User: What is the target, and where does the binder sit?

Advisor: It is an enoyl-CoA hydratase/isomerase from Actinomycetota. The site combines short helical stretches with loops, mixing hydrophobic and charged residues. The structures and all effects on binding are computed predictions, not measurements.

User: Here is the target: MPTLDRQDDVFILDLGDSENRFHPDWLAAVGAALDEVEKADTPKALVTTASGKFYSNGLDLEWLGTHGDDFAQYAQDVQNLLARFLALPLPTVAAIQGHAFAAGAMLTLTHDFRVMRADRGFWCLPEVNISIPFTPGMSALIQGRLAPQVAHEAMTAGRRYGGTDARAAAIVDQAVEAEAVLPTAVRLAATLAPNAGDTLGTIKTRMYATALTALRERVTR

The starting minibinder, our initial baseline, has 65 residues: SEEAREKAAMVIMIRNFTRKDLVLTRQMIAEGDDDDGMLEGSVKRIKAKLADPSWLRRVLREAAQ

Computed backbone of the complex, before any changes:
């Protein structure tokens, strides 16, 4: 389960020590953590990371398999969380210490910056391989955050990008050794923490208007 | 009813996604990415849930009206 900590101006949200799938309880805990971050005085910034082999493995298909009646609301709750991260009025850095798959990979794209472990773990959108189409909102997010040819390869081939390859594709901003992932993310976030505020929120909302509009549309399928 | 048919289609679709996600998970295990047994535990648990047809049968009966 997610836990929130703070080092000076930098909040550190640990997404958990499991596959860190988007169970409704997990979504609620992340939302509560973001409520705390947004209430805090500036300067502030947010780093997300996780413990173990996964950053996040995306949708909780196990939970959804016994709650299929709730699919539209569940998909909307996931999209709303992605939109919330994308528009946060404070600097955000994803410290990708492990696998970031599907909605977990999309979560990393909602952060201002990404620092990834170079030697182990993948960033991947495997939806084509599991026959899940991207929602219009998820498609708009991915295409708004990646170079067009990279988005095409990631979405249509389901390519798994190691940290070095993700850096070369500009999916992530830095690829570093395991021990450096979190410290590098925290240092970057600390540098940017003075930028937190309504102006940054307005800049992001306008910058990502297309993706935000699409993520906030009601899911009907 | 139309609502019941849409629910049934959604449930069938989610179960298909889950089956294919298990294939990817087994591939990760075969590649050696499970030295702590987390993924093997997930595969066992999810297979048991997929083998329990009770909820699926109810949704399909409603859709057949």
């Amino acid at each position: 389960m997610p836990t929130l900590d703070r080092q000076d101006d930098v909040f550190i949200l640990d997404l958990g020590d499991s596959e860190n799938r988007f169970h409704p309880d997990w979504l609620a805990a992340v939302g509560a953590a973001l409520d705390e971050v947004e209430k805090a005085d500036t300067p502030k910034a947010l780093v997300t990371t996780a413990s173990g082999k996964f950053y996040s493995n995306g949708l909780d298909l196990e939970w959804l398999g016994t709650h299929g009646d709730d699919f539209a609301q569940y998909a909307q709750d996931v999209q709303n969380l992605l939109a919330r991260f994308l528009a946060l009025p404070l600097p955000t850095v994803a410290a990708i210490q492990g696998h970031a798959f599907a909605a977990g990979a999309m979560l990393t794209l909602t952060h201002d910056f990404r620092v990834m472990r170079a030697d182990r773990g993948f960033w991947c959108l495997p939806e084509v391989n599991i026959s899940i189409p991207f929602t219009p909102g998820m498609s708009a997010l991915i295409q708004g955050r990646l170079a067009p040819q990279v988005a095409h390869e990631a979405m249509t081939a389901g390519r798994r990008y190691g940290g070095t390859d993700a850096r070369a594709a500009a999916i992530v901003d830095q690829a570093v050794e395991a021990e450096a992932v979190l410290p590098t993310a925290v240092r970057l976030a600390a540098t940017l923490a003075p930028n937190a505020g309504d102006t940054l929120g307005t800049i992001k909302t306008r910058m990502y208007a297309t993706a935000l509009t699409a993520l906030r549309e009601r899911v009907t399928r | 009813s139309e609502e019941a048919r849409e629910k049934a289609a959604m449930v069938i679709m989610i179960r298909n996604f889950t089956r294919k996600d298990l294939v990817l998970t087994r591939q990760m295990i075969a590649e050696g990415d499970d030295d702590d047994g987390m993924l093997e535990g997930s595969v066992k648990r999810i297979k048991a849930k997929l083998a329990d047809p009770s909820w699926l049968r109810r949704v399909l009966r409603e859709a057949a009206q």

What happens with D to N at position 33 and R to A at position 45?

Advisor: Binder loop residue D33 hydrogen-bonds to target K53 and H99 and pairs with target R120. Binder R45, in helix 2, forms a salt bridge with target E62. The variant ranks far lower, with no reliable placement on the target. Losing charge pairs may be responsible, but neither substitution is isolated.

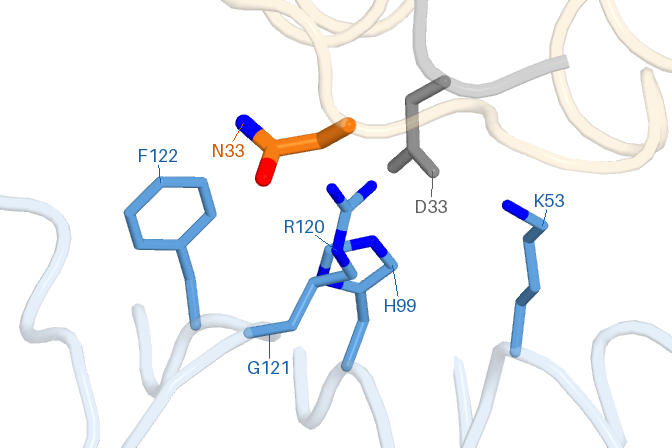
D to N at position 33 near target K53, H99 and R120, with the old side chain gray, the new orange and target residues blue. These views use one predicted model apiece and draw its polar contacts as dashes; the text goes by what most predictions agree on, which may be fewer bonds.

User: What about I to V at position 46 and K to I at position 49?

Advisor: Both original helix 2 residues rest against target E62, the lysine forming a salt bridge. This variant ranks higher and becomes the baseline. Both replacements still touch E62, binder I49 adds target G65, and binder W55 gains target L64, G65 and T66. Broader packing may outweigh the lost salt bridge.

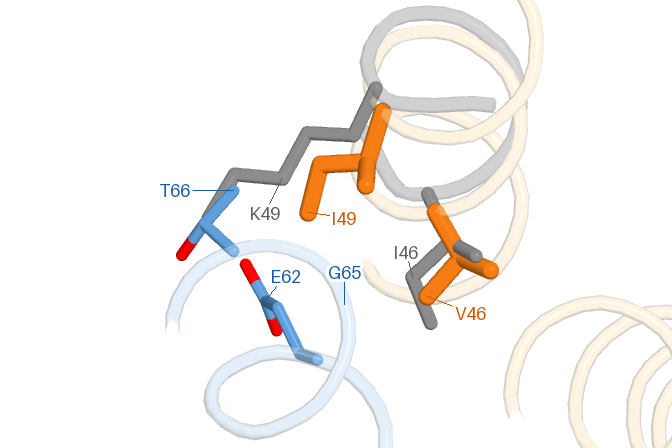
K to I at position 49 and I to V at position 46, near target E62, G65 and T66.

User: And V to I at position 46 alone?

Advisor: Binder V46 touches target E62. The ranking hardly moves, so the baseline keeps valine. Isoleucine only grazes E62, and its neutrality suggests that binder I49 supplies the preceding gain.

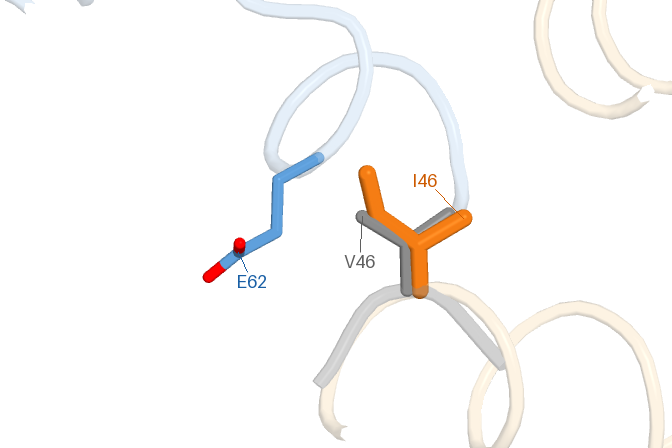
V to I at position 46, beside target E62.

User: How do D to A at position 35 and V to A at position 59 fare?

Advisor: Binder D35, in the loop, only brushes target K53 and R120, while binder V59, in helix 3, skims target D69. The pair ranks far lower and is dropped. No dependable binding arrangement emerges, which such faint contacts do not explain.

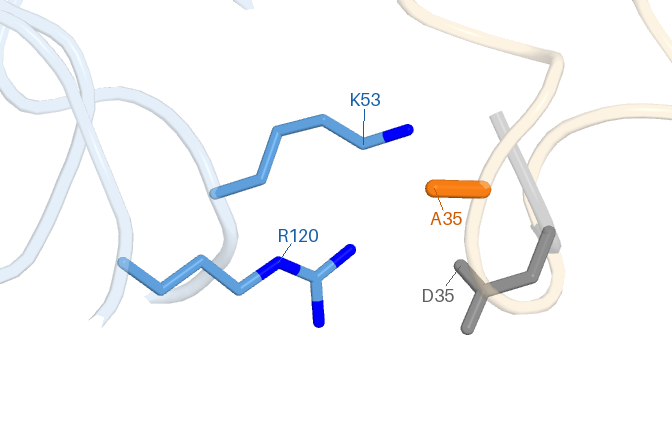
D to A at position 35, overlaid on the baseline pose near target K53 and R120.

User: What does F to A at position 17 do?

Advisor: Binder F17, in helix 1, lies against target S131 and I132. Alanine ranks higher and is carried forward. It touches target I130, while binder M13 reaches target I132. Removing the bulky ring may let the helix settle more comfortably.

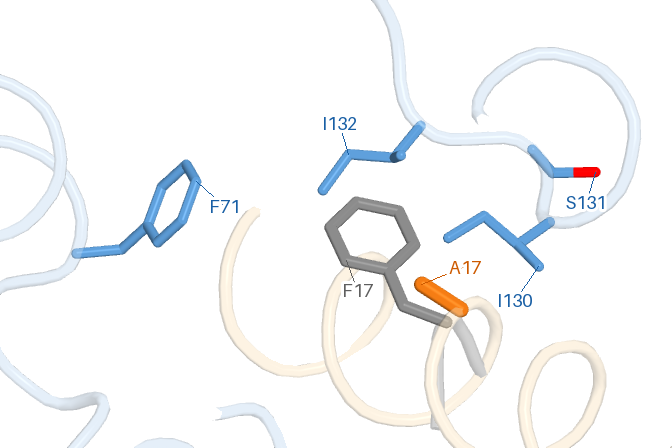
F to A at position 17, near target I130, S131 and I132.

User: What about M to Y at position 10 with W to L at position 55?

Advisor: In helix 1, binder M10 touches target F71. In helix 3, binder W55 covers target G65, G68 and D69, hydrogen-bonding to the last. The variant ranks far lower, so the baseline stands. Tyrosine contacts target F71 and R221, but leucine finds no lasting partner and the binder shifts. Losing the tryptophan's support may matter in this background, though the two effects cannot be separated.

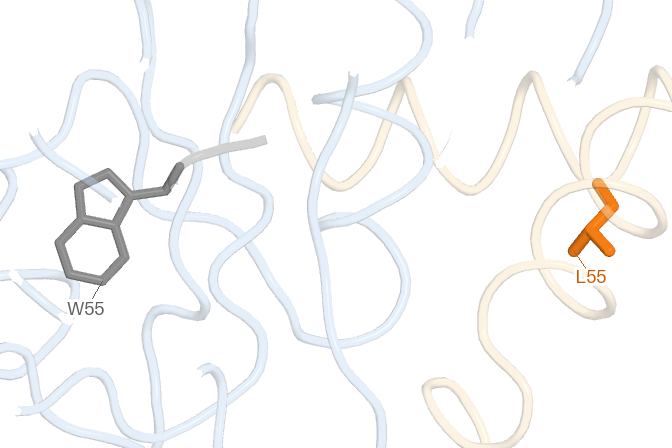
W to L at position 55, with the old binder overlaid on the new pose.

User: And M to I at position 28 with W to Q at position 55?

Advisor: Binder M28, in helix 1, nestles against target F54, H99 and F101, and binder W55 has the contacts just described. This pair ranks far below the baseline and is set aside. The binder moves, isoleucine trades target F54 for R160, and glutamine holds no consistent contact. Either the branched isoleucine or the missing ring could disturb the fit.

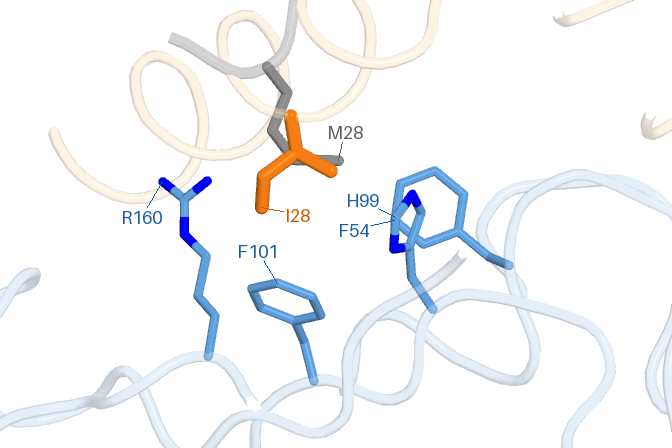
M to I at position 28, near target F54, H99, F101 and R160.

User: What comes of L to V at position 39?

Advisor: Binder L39, in helix 2, sits against target E19 and F54. Valine ranks far lower, so leucine stays. The replacement loses those contacts, and binder D33 separates from target H99. Valine is probably too short to support this part of the interface, and it also favors helices less.

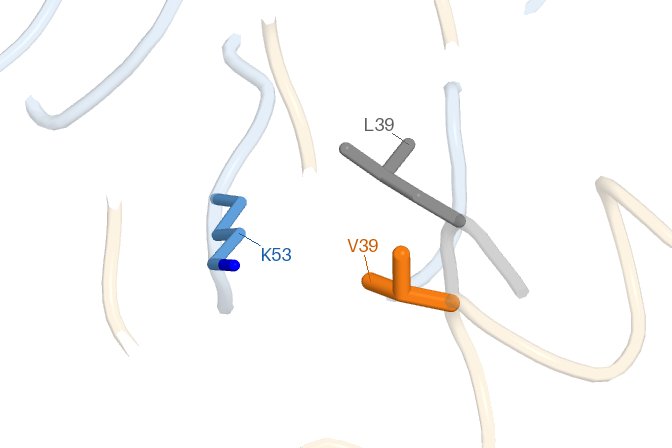
L to V at position 39 near target K53, with the old binder overlaid on the new pose.

User: How about N to E at position 16 and K to E at position 47?

Advisor: Binder N16, in helix 1, grazes target S131, and binder K47, in helix 2, has no regular target partner. The variant ranks about level, leaving the baseline unchanged. Neither glutamate engages the target steadily, which probably explains why the added negative charge is tolerated.

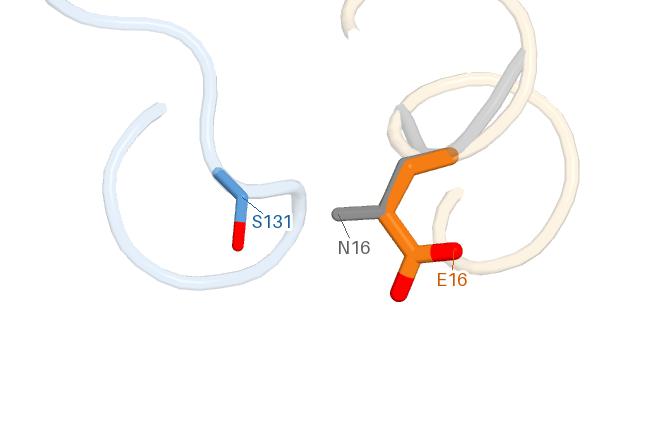
N to E at position 16, near target S131.

User: What happens with D to L at position 35?

Advisor: Here binder D35 makes only glancing contact with target K53. Leucine ranks far lower and is not kept, and the binder's placement becomes uncertain. Since both variants lacking this aspartate fare poorly, it may shape the loop or help attract the nearby positive target residues.

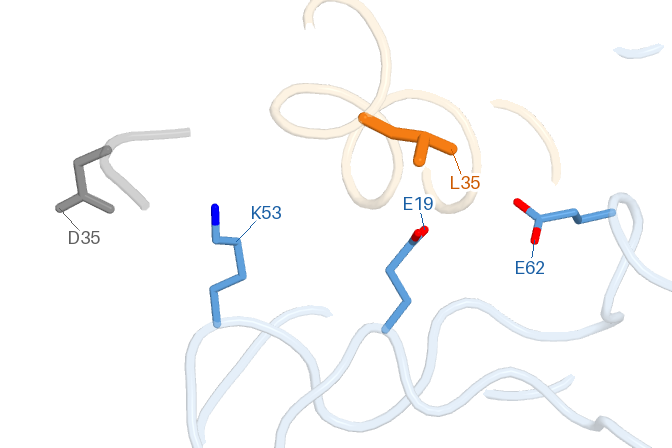
D to L at position 35, overlaid on the baseline pose with target E19, K53 and E62.

User: And M to Y at position 10 with T to L at position 18?

Advisor: Binder M10 touches target F71, while binder T18, also in helix 1, scarcely reaches target L61. Ranking higher, this variant becomes the baseline. Tyrosine spans target F71, A72 and R221, and leucine rests against target L61. Binder A9 and V11 also gain contacts. Fuller packing along helix 1 plausibly helps, although neither substitution can take sole credit.

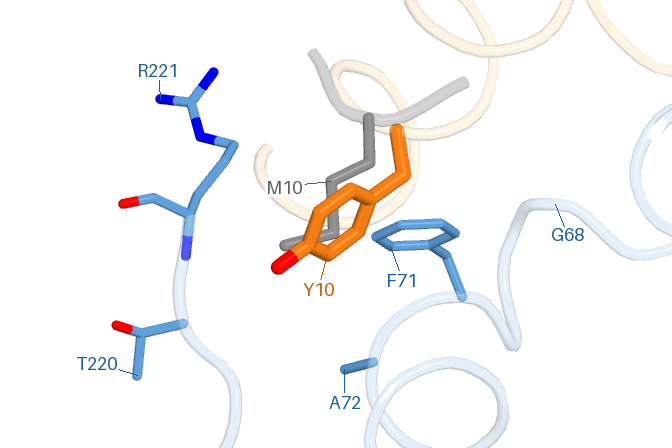
M to Y at position 10, near target F71, A72 and R221.

User: What about Y to W at position 10 and R to N at position 45?

Advisor: Binder Y10 contacts target F71, A72 and R221, and binder R45 pairs with target E62. The ranking is essentially unchanged, and the baseline stays. Tryptophan exchanges target A72 for T220, while asparagine hydrogen-bonds to target E62. Each seems to fill its predecessor's role, though opposing effects could cancel.

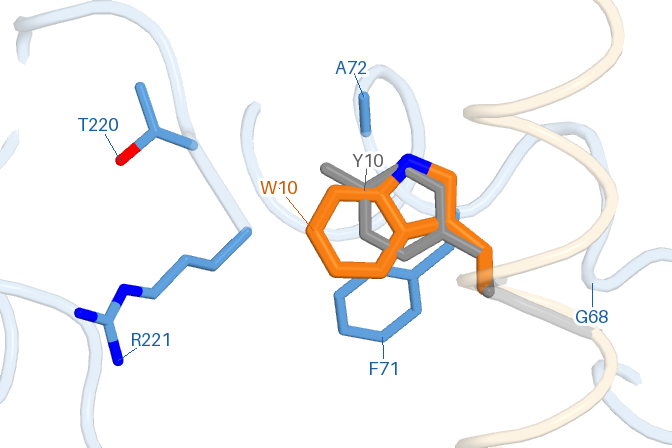
Y to W at position 10, near target F71, T220 and R221.

User: How do V to I at position 46 and W to L at position 55 fare?

Advisor: Binder V46 touches target E62, and binder W55 lies along target G65 through D69. The combination ranks higher and is adopted as the baseline. Isoleucine retains the E62 contact, and leucine meets target T66 and H67. Binder I49 also reaches target T66, and binder R58 forms a salt bridge with target D69.

The smaller leucine may make room for these neighbors. Yet binder Y10 and L55 also occur together in an earlier variant that ranks far lower. This one differs from it only by binder L18 and I46, so the effect appears to depend on support elsewhere.

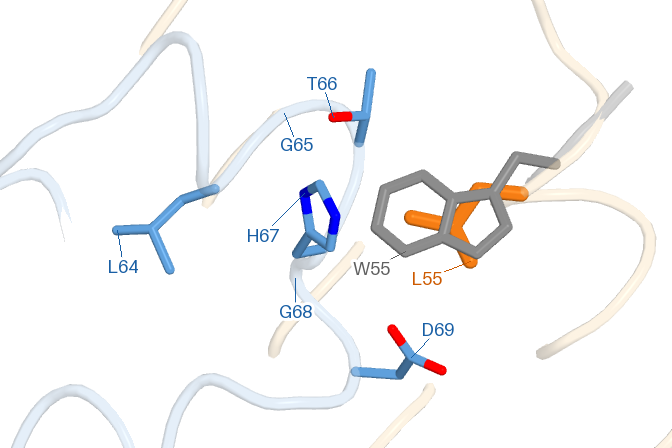
W to L at position 55, near target T66, H67 and D69.

User: What does D to E at position 21 do?

Advisor: Binder D21, in helix 1, forms a salt bridge with target R21 and touches target L61. Glutamate ranks about the same, so aspartate remains. Both interactions survive, suggesting that the site accommodates either length of acidic side chain.

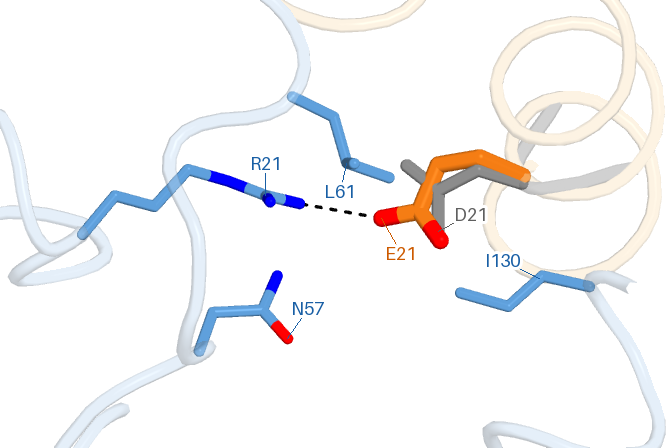
D to E at position 21, near target R21 and L61.

User: And D to Q at position 36?

Advisor: Binder loop residue D36 forms a salt bridge with target K53. The variant roughly ties with the baseline and is not carried forward. Glutamine makes no persistent contact, but the backbone of binder G32 gains a hydrogen bond to K53 as that of binder D33 loses one. Other loop contacts may make this salt bridge dispensable.

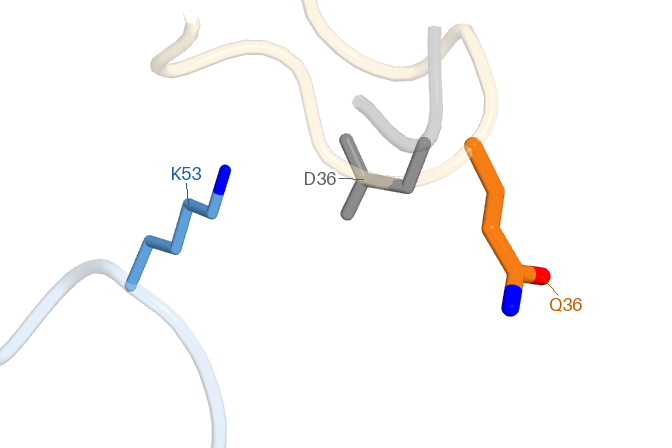
D to Q at position 36, near target K53.

User: Which design is best overall?

Advisor: It carries binder Y10, A17, L18, I49 and L55, with position 46 back at its original isoleucine. It ranks far higher than the start, and its interface is predicted with confidence.

Its sequence is: SEEAREKAAYVIMIRNALRKDLVLTRQMIAEGDDDDGMLEGSVKRIKAILADPSLLRRVLREAAQ

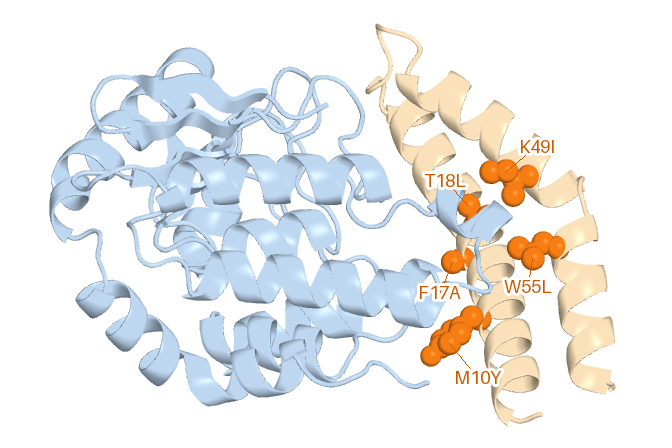
The whole final complex, with the target pale blue, the binder pale orange and side chains that differ from the start as orange spheres.

User: What does this target want from a binder?

Advisor: Along binder helix 1, the predictions favor an aromatic residue at position 10 against target F71, together with leucine at 18 against target L61. They also favor a small residue at 17, and accept either acid at 21 opposite target R21. The best design retains methionine at 28 against target H99 and F101.

The favored binder loop is acidic and faces target K53, keeping aspartate at 33 and especially 35, while 36 is more forgiving. In helix 2, leucine at 39 suits target F54, isoleucine at 49 suits target E62 through T66, and arginine or asparagine at 45 gives E62 a polar partner.

The predictions argue against a nonpolar residue at binder position 35, shortening 39 to valine, or a bulky ring at 17. Leucine in place of tryptophan at 55 is favored only in the variant that also carries binder L18 and I46.